Minibinder variants against cyanobacterial ribosomal protein L36

Target, ribosomal protein L36 from Cyanobacteriota: MRRPSQLTRLIWDFYRENHEELQRLQPLAKCKVYRRWGVLHIQCVSQDMADLMAASQKLLREPISQMRLAQKIKISVKNMTVAVFDVKPDTIIA

Starting minibinder: QSPLARRLIDVFERALPVAVAALPGNPEIRRTYESYESLKRREGALAAADEVAARITELIEQERARGVDPEMVRHLFRLFALLARFFRREREAQ

This is the structural model for those sequences.
């Protein structure tokens, strides 16, 4: 049985008190989320899911920026890239 | 400790002096910050980060409850609360 990754939990925990944003990111439960070579990979089960995640890119970028977890986020379906976007480090902490 | 834990301890260590600067009216925050390096030496980075993140989160929450709640303080609260939950989980998994 699939459990959410630590990375998915971190993203959800970031929005713990922001119910609307948290609800928009619930589909991450069905994605494989892992980090490799400075890239956060979000492997979606379908194109519709990938489009939803790509539309949520601002919500995805903020926690990754704050926690400095990756320089890029890559959204994919069946090993096909749907979107790649850069993540700038959080300047408030720096 | 895991590579993710190392990264989040680094983020935590970068964020601590920002909290001190943002809340100069609460001397308990500065004292908690000053205790971190000594605690880290005695108990290791994860244990020290766990204890200090929890305490900093409590202190920021108290300041917010007293009306000290500018955007910077809300940003720091969100970050430290997330880090405190992560560090506690990491310690419990040992």
């Amino acid at each position: 049985m699939r459990r959410p990754s630590q990375l998915t939990r971190l993203i959800w925990d970031f929005y713990r008190e922001n119910h609307e944003e948290l609800q928009r990111l619930q589909p991450l439960a069905k994605c494989k989320v892992y980090r490799r070579w400075g890239v956060l990979h979000i492997q979606c089960v379908s194109q519709d899911m990938a489009d939803l995640m790509a539309a949520s890119q601002k919500l995805l970028r903020e926690p990754i920026s704050q926690m400095r977890l990756a320089q890029k986020i890559k959204i994919s379906v069946k090993n096909m890239t749907v979107a790649v976007f850069d993540v700038k480090p959080d300047t408030i902490i720096a | 400790q895991s590579p993710l834990a190392r990264r989040l301890i680094d983020v935590f260590e970068r964020a601590l002096p920002v909290a001190v600067a943002a809340l100069p009216g609460n001397p308990e925050i500065r004292r908690t910050y000053e205790s971190y390096e000594s605690l880290k030496r005695r108990e290791g980075a994860l244990a020290a980060a766990d204890e200090v993140a929890a305490r900093i989160t409590e202190l920021i929450e108290q300041e917010r409850a007293r009306g000290v709640d500018p955007e910077m303080v809300r940003h720091l609260f969100r970050l430290f609360a997330l880090l405190a939950r992560f560090f506690r989980r990491e310690r419990e998994a040992q």

All structures and binding effects here are computed predictions, not laboratory measurements.

1. What does arginine in place of the binder's His75 do? It is predicted to stabilize the complex greatly. On helix 4, histidine hydrogen-bonds to the target's Gln66 and Asp90 and rests against Gln66 and Ile92. Arginine instead forms salt bridges with the target's Glu62 and Asp90 and lies against Ile93. Its length and positive charge probably suit these acidic neighbours. This variant becomes the baseline, the design on which further substitutions are made and judged.

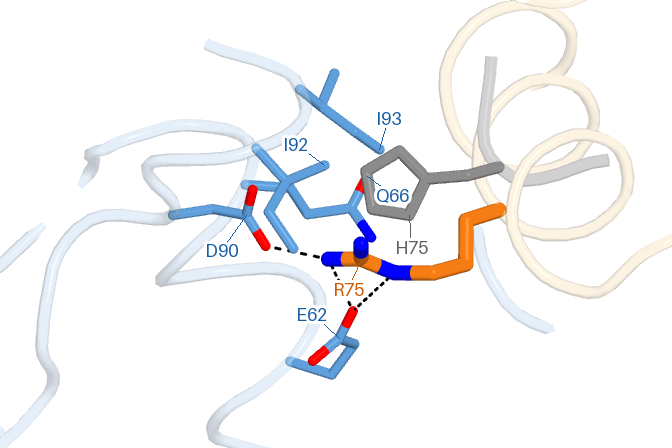
Arginine (orange) in place of the binder's His75 (gray), with target residues Glu62, Gln66, Asp90, Ile92 and Ile93 in blue. These views use one predicted model apiece and draw its polar contacts as dashes; only those that persist from model to model count as bonds in the text.

2. How does the binder fare with leucine in place of Arg78 and tyrosine in place of Leu79? Predicted affinity is far lower. Arg78, on helix 4, lies against the target's Phe14 and Tyr15 and pairs with Glu21, whereas leucine finds no lasting partner. Tyr79 meets the target's Met67 and Ile93, but the binder's Arg75 loses its bridge to Glu62. The lost charge pairs may matter, though neither substitution can be blamed alone.

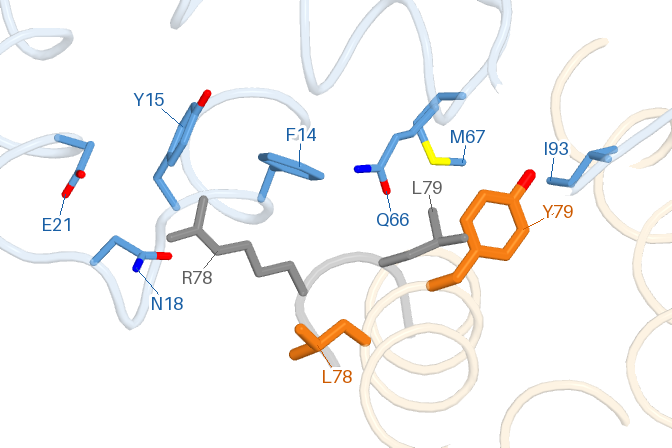
Leucine in place of Arg78 and tyrosine in place of Leu79, with target residues including Phe14, Tyr15, Glu21, Met67 and Ile93.

3. What follows from tryptophan in place of the binder's Arg75? The substitution is predicted to destabilize the complex severely. The large ring contacts the target's Gln66, Ile92 and Ile93 but cannot replace the salt bridges to Glu62 and Asp90. With both histidine and tryptophan well behind arginine, charge and reach seem more useful here than ring surface.

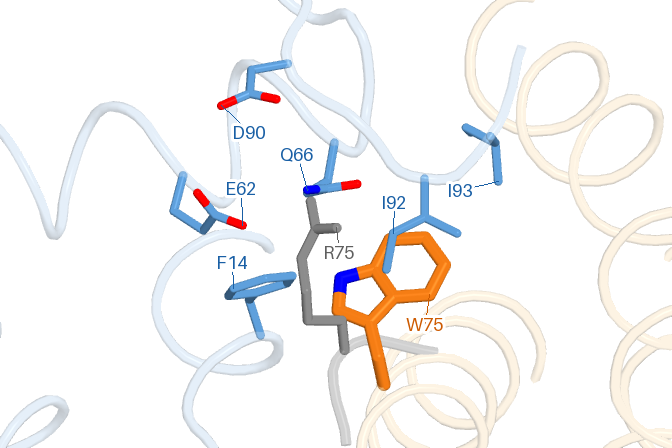
Tryptophan in place of Arg75, with the target's Glu62, Gln66, Asp90, Ile92 and Ile93.

4. What happens with aspartate in place of the binder's Arg89? Predicted affinity is lower. Arg89, late in helix 4, forms a salt bridge with the target's Asp13 while sitting near the like-charged Arg9. Aspartate makes no persistent contact, and the binder's Arg78 loses target partners Tyr15 and Glu21. An acid near Asp13 may be unwelcome.

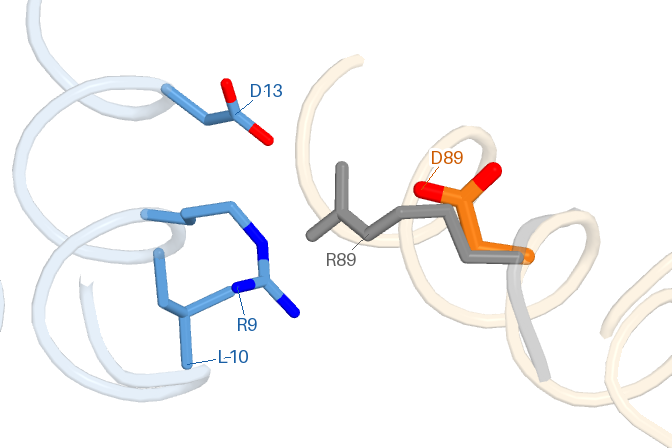
Aspartate in place of Arg89, with the target's Arg9, Leu10 and Asp13.

5. Does glutamine in place of the binder's Leu76 matter? Yes, it is predicted to destabilize the complex. Leucine on helix 4 sits against the target's Ile93, which glutamine only grazes, and the binder's Met72 loses contact with target Ile92. A polar amide is probably a poor match for this hydrophobic stretch of loop.

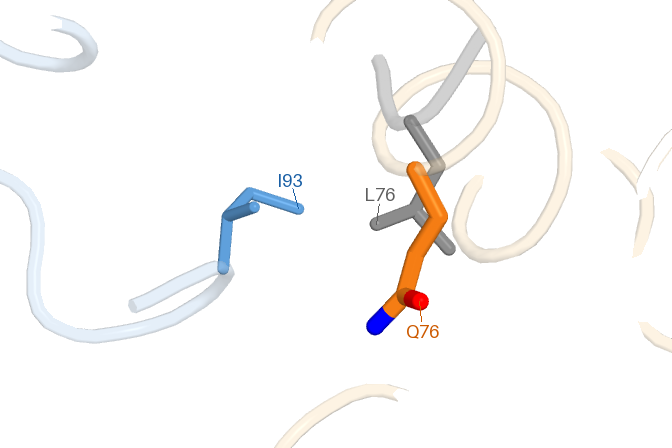
Glutamine in place of Leu76, with the target's Ile93.

6. What is the effect of proline in place of the binder's Phe86? The variant has much lower predicted affinity. Phenylalanine touches Gln6 and Leu10 on a target helix, while proline retains only Leu10. Farther away, the binder's Arg75 loses target Glu62 and Ile93. Proline lacks a backbone amide hydrogen, so it may disturb helix 4 as well as removing aromatic surface.

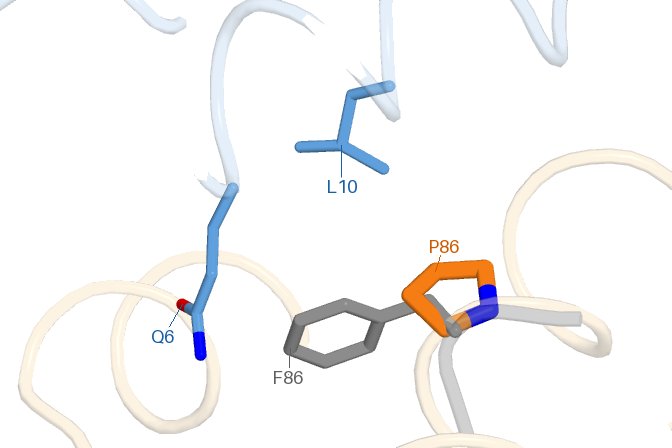
Proline in place of Phe86, with the target's Gln6 and Leu10.

7. How does methionine in place of the binder's Phe77 compare? Predicted affinity is about the same, and the baseline stays. The ring on helix 4 leans on the target's Glu17, while methionine has no regular contact with the target. That meeting of a nonpolar ring and an acidic loop residue appears to contribute little.

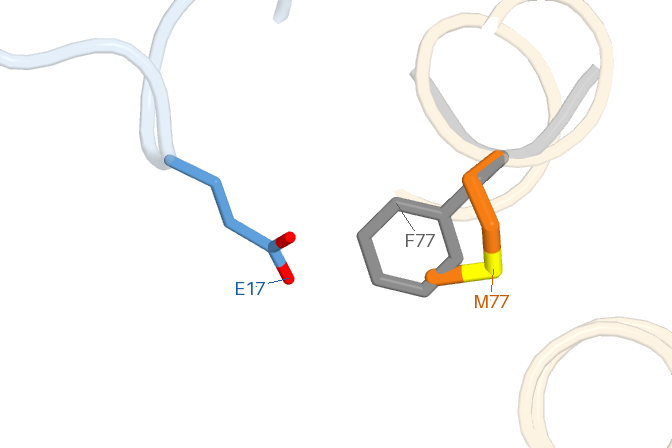
Methionine in place of Phe77, with the target's Glu17.

8. What if the binder has isoleucine in place of Leu79 and leucine in place of Phe86? The pair is predicted to destabilize the complex strongly. Ile79 settles against the target's Gln66 and Ile93, which Leu79 only brushes, while Leu86 keeps target Leu10 but gives up Gln6. The binder's Arg75 also loses its bridge to Glu62. Preserving hydrophobic character is apparently not enough, though the separate effects are unknown.

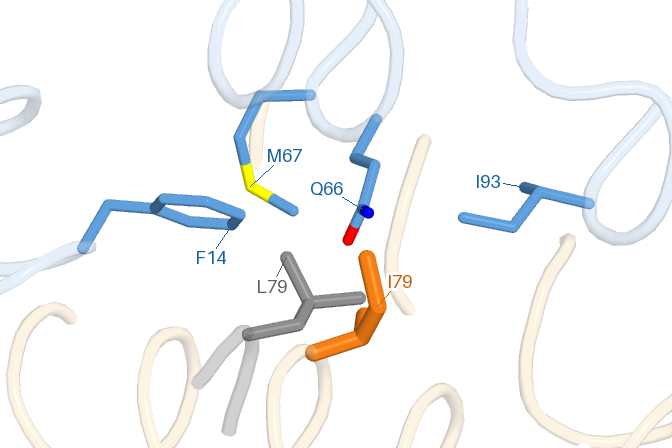
Isoleucine in place of Leu79, with the target's Phe14, Gln66, Met67 and Ile93.

9. What comes of leucine in place of Arg78 together with tyrosine in place of Leu82, both on the binder's helix 4? Predicted affinity is far lower. Leu78 keeps the target's Phe14 and Tyr15 this time but cannot pair with Glu21. Tyr82 retains target Phe14 and Met67 and exchanges Leu10 for Asp13. The missing charge, the extra bulk or both could be responsible.

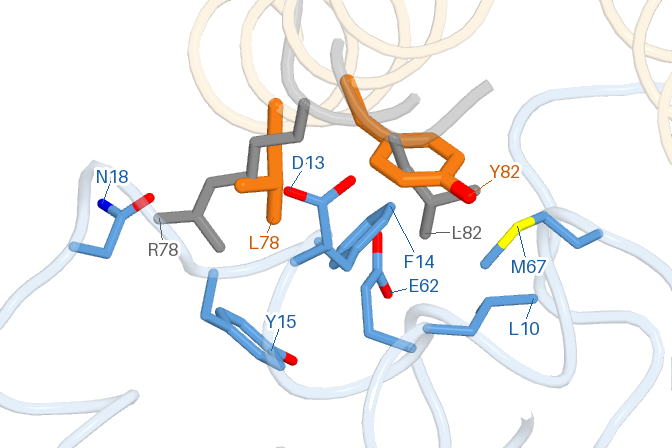
Leucine in place of Arg78 and tyrosine in place of Leu82, with target residues including Leu10, Asp13, Phe14, Tyr15 and Met67.

10. How does the complex respond to histidine in place of the binder's Arg7? Predicted affinity is higher. On helix 1, arginine sits near the target's Arg35, positive beside positive. Histidine hydrogen-bonds to the target backbone at Met67 and Arg68 and rests against Arg68. Reduced repulsion and the new bonds plausibly both help, and His7 joins the baseline.

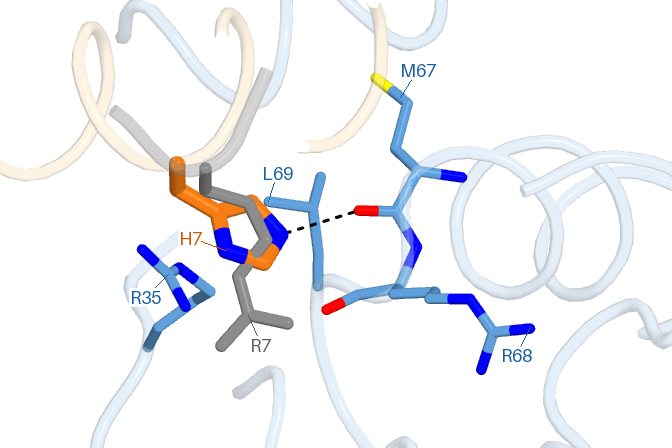
Histidine in place of Arg7, with the target's Arg35, Met67, Arg68 and Leu69.

11. What about isoleucine in place of Leu4 and glutamate in place of His7, on the binder's helix 1? Together they are predicted to destabilize the complex. Ile4 keeps the target's Gln6 but shifts from Leu10 to Leu7. Glu7 gains a salt bridge with target Arg35 and forfeits the backbone bonds to Met67 and Arg68. Those bonds may be worth more than the charge pair, although Ile4 could also account for the decline.

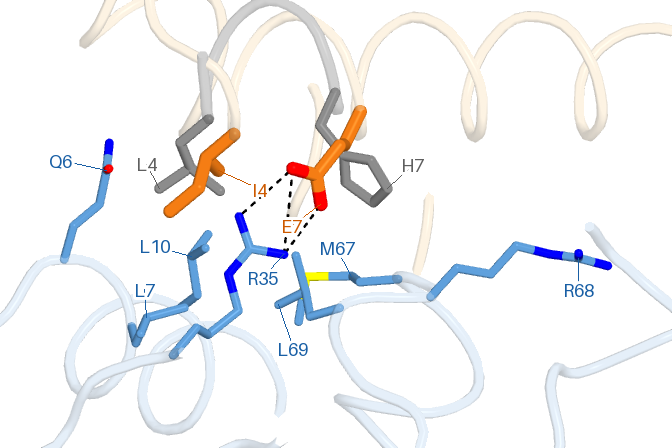
Isoleucine in place of Leu4 and glutamate in place of His7, with target residues including Gln6, Leu7, Leu10, Arg35, Met67 and Arg68.

12. Where do arginine in place of Glu61 and alanine in place of Leu82 leave the binder? They are predicted to stabilize the complex, and both enter the baseline. Glu61, on helix 3, has no lasting target contact, whereas Arg61 pairs with the target's Glu17, taking over from the binder's Arg64. Ala82 keeps target Phe14, adds Asp13 and releases Leu10 and Met67, while the binder's Leu79 settles against Gln66 and Met67. Better charge matching or a closer fit of helix 4 may explain the joint gain.

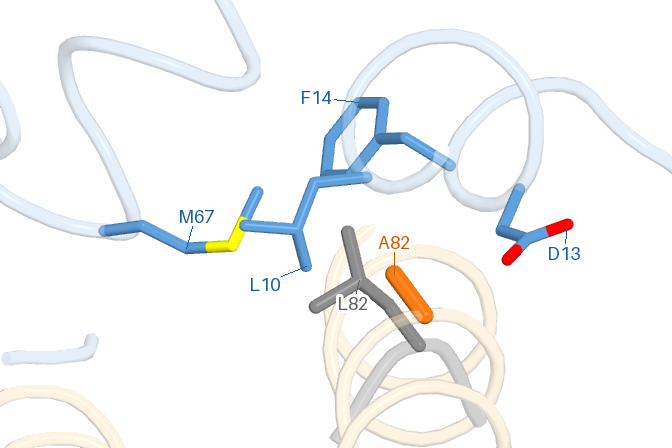
Alanine in place of Leu82, with the target's Leu10, Asp13, Phe14 and Met67.

13. Does leucine in place of the binder's Arg89 make a difference? Predicted affinity is essentially unchanged, so arginine stays. Leucine only skims the target's Arg9, and both Arg89's and Arg85's salt bridges to target Asp13 disappear. Removing the repulsion from Arg9 may offset that loss. Compared with aspartate earlier, this suggests that the position tolerates a neutral side chain better than an acidic one.

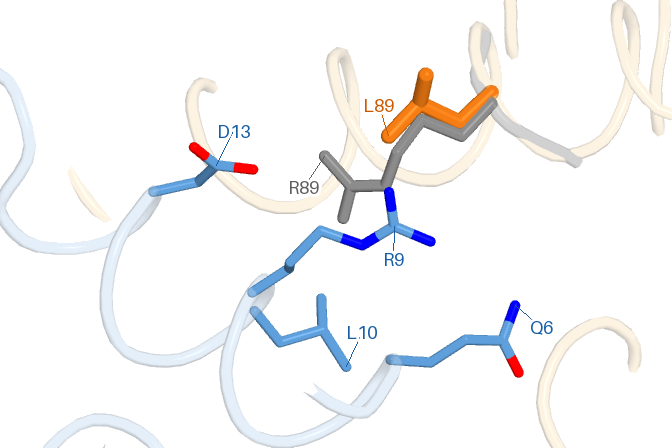
Leucine in place of Arg89, with the target's Gln6, Arg9, Leu10 and Asp13.

14. What results from tyrosine in place of His7 and methionine in place of Leu79 in the binder? The predicted stability of the complex stays about level, and neither is kept. Tyr7 preserves the bonds to the target backbone at Met67 and Arg68 and also reaches Leu69. Met79 holds target Met67 while trading Gln66 for Ile93. Each may do its predecessor's job, or opposing effects may cancel.

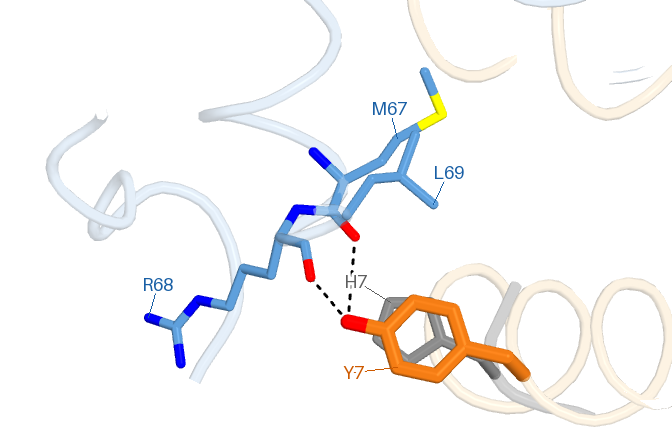
Tyrosine in place of His7, with the target's Met67, Arg68 and Leu69.

15. How does alanine in place of the binder's Val18 fare? It leaves predicted affinity much as it was, and the baseline keeps valine. Either side chain reaches from helix 1 to the target's Ile93, so valine's extra carbons seem dispensable.

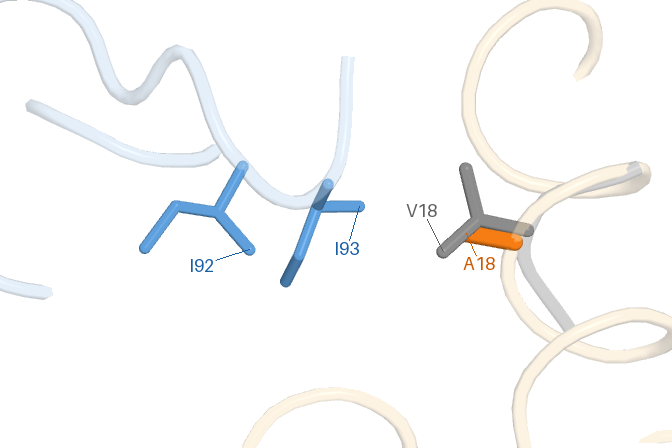
Alanine in place of Val18, with the target's Ile92 and Ile93.

16. What does arginine in place of the binder's Leu4 bring? No clear change in affinity is predicted, and leucine remains. Leucine rests on the target's Gln6, whereas arginine hydrogen-bonds to it and touches target Leu7. This early position in helix 1 appears to accept either kind of contact.

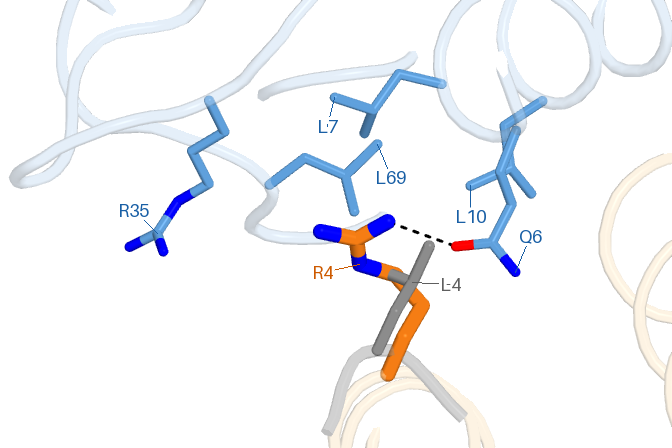
Arginine in place of Leu4, with the target's Gln6, Leu7, Leu10, Arg35 and Leu69.

17. What happens with isoleucine in place of the binder's Ala82? It is predicted to destabilize the complex. Isoleucine keeps the target's Asp13 and Phe14 and adds Met67, yet the binder's Arg61 and Arg75 lose their respective bridges to target Glu17 and Glu62. A larger side chain, branched next to the backbone, may shift helix 4 enough to cost more elsewhere than it gains locally.

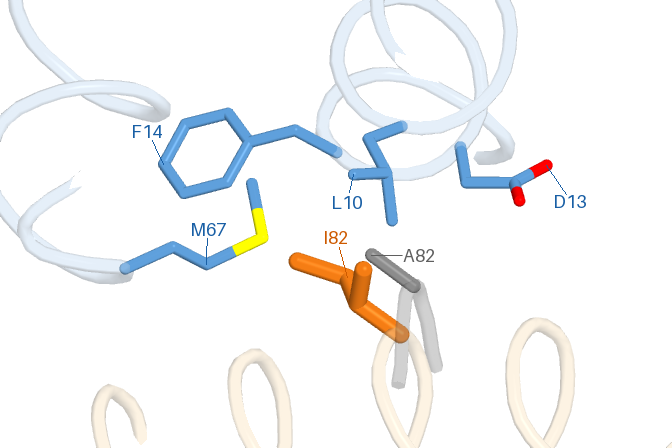
Isoleucine in place of Ala82, with the target's Leu10, Asp13, Phe14 and Met67.

18. What is the effect of histidine in place of the binder's Phe77? Predicted affinity is about equal to that of the baseline, which stands. Both rings lie against the target's Glu17, although with histidine the binder's Arg61 loses its bridge to that residue. The contacts do not explain why this loss has no apparent cost.

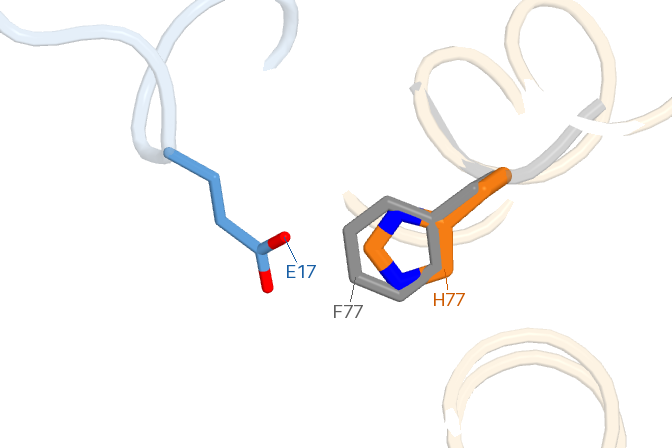
Histidine in place of Phe77, with the target's Glu17.

The best design overall is variant 12, whose predicted affinity is far higher than the starting design's and whose interface is modelled with confidence. It carries histidine in place of Arg7, arginine in place of Glu61, arginine in place of His75 and alanine in place of Leu82.

Its sequence: QSPLARHLIDVFERALPVAVAALPGNPEIRRTYESYESLKRREGALAAADEVAARITELIRQERARGVDPEMVRRLFRLFAALARFFRREREAQ

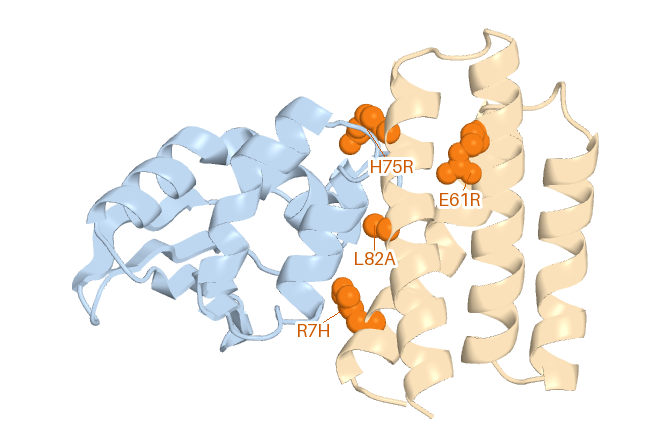
The whole final complex, with the target pale blue, the binder pale orange and the side chains that differ from the start as orange spheres.

The predictions favor a binder that engages this target mainly through helix 4, supported by helix 1. The clearest preference is for arginine at binder position 75, within reach of the target's Glu62 and Asp90. At position 7, they favor a side chain that hydrogen-bonds to the target backbone at Met67 and Arg68, as histidine does and as tyrosine does in a paired substitution. Arginine at 61, facing target Glu17, and alanine at 82, against Asp13 and Phe14, are favored as a combination.

Hydrophobic contacts complete the modelled interface, with the binder's Leu76 on target Ile93 and its Phe86 on target Leu10. The binder's Arg78, beside target Phe14 and Tyr15, also looks worth keeping, though it is only ever replaced alongside another residue. Binder positions 4, 18 and 77 allow some latitude, and 89 accepts leucine.

The predictions disfavor histidine or tryptophan at binder position 75, glutamine at 76, isoleucine at 82, proline at 86, aspartate at 89 and arginine at 7, next to the target's Arg35. They also warn against judging a substitution by its local contacts alone, since several variants with lower predicted affinity gain packing nearby while losing the bridge between the binder's Arg75 and the target's Glu62.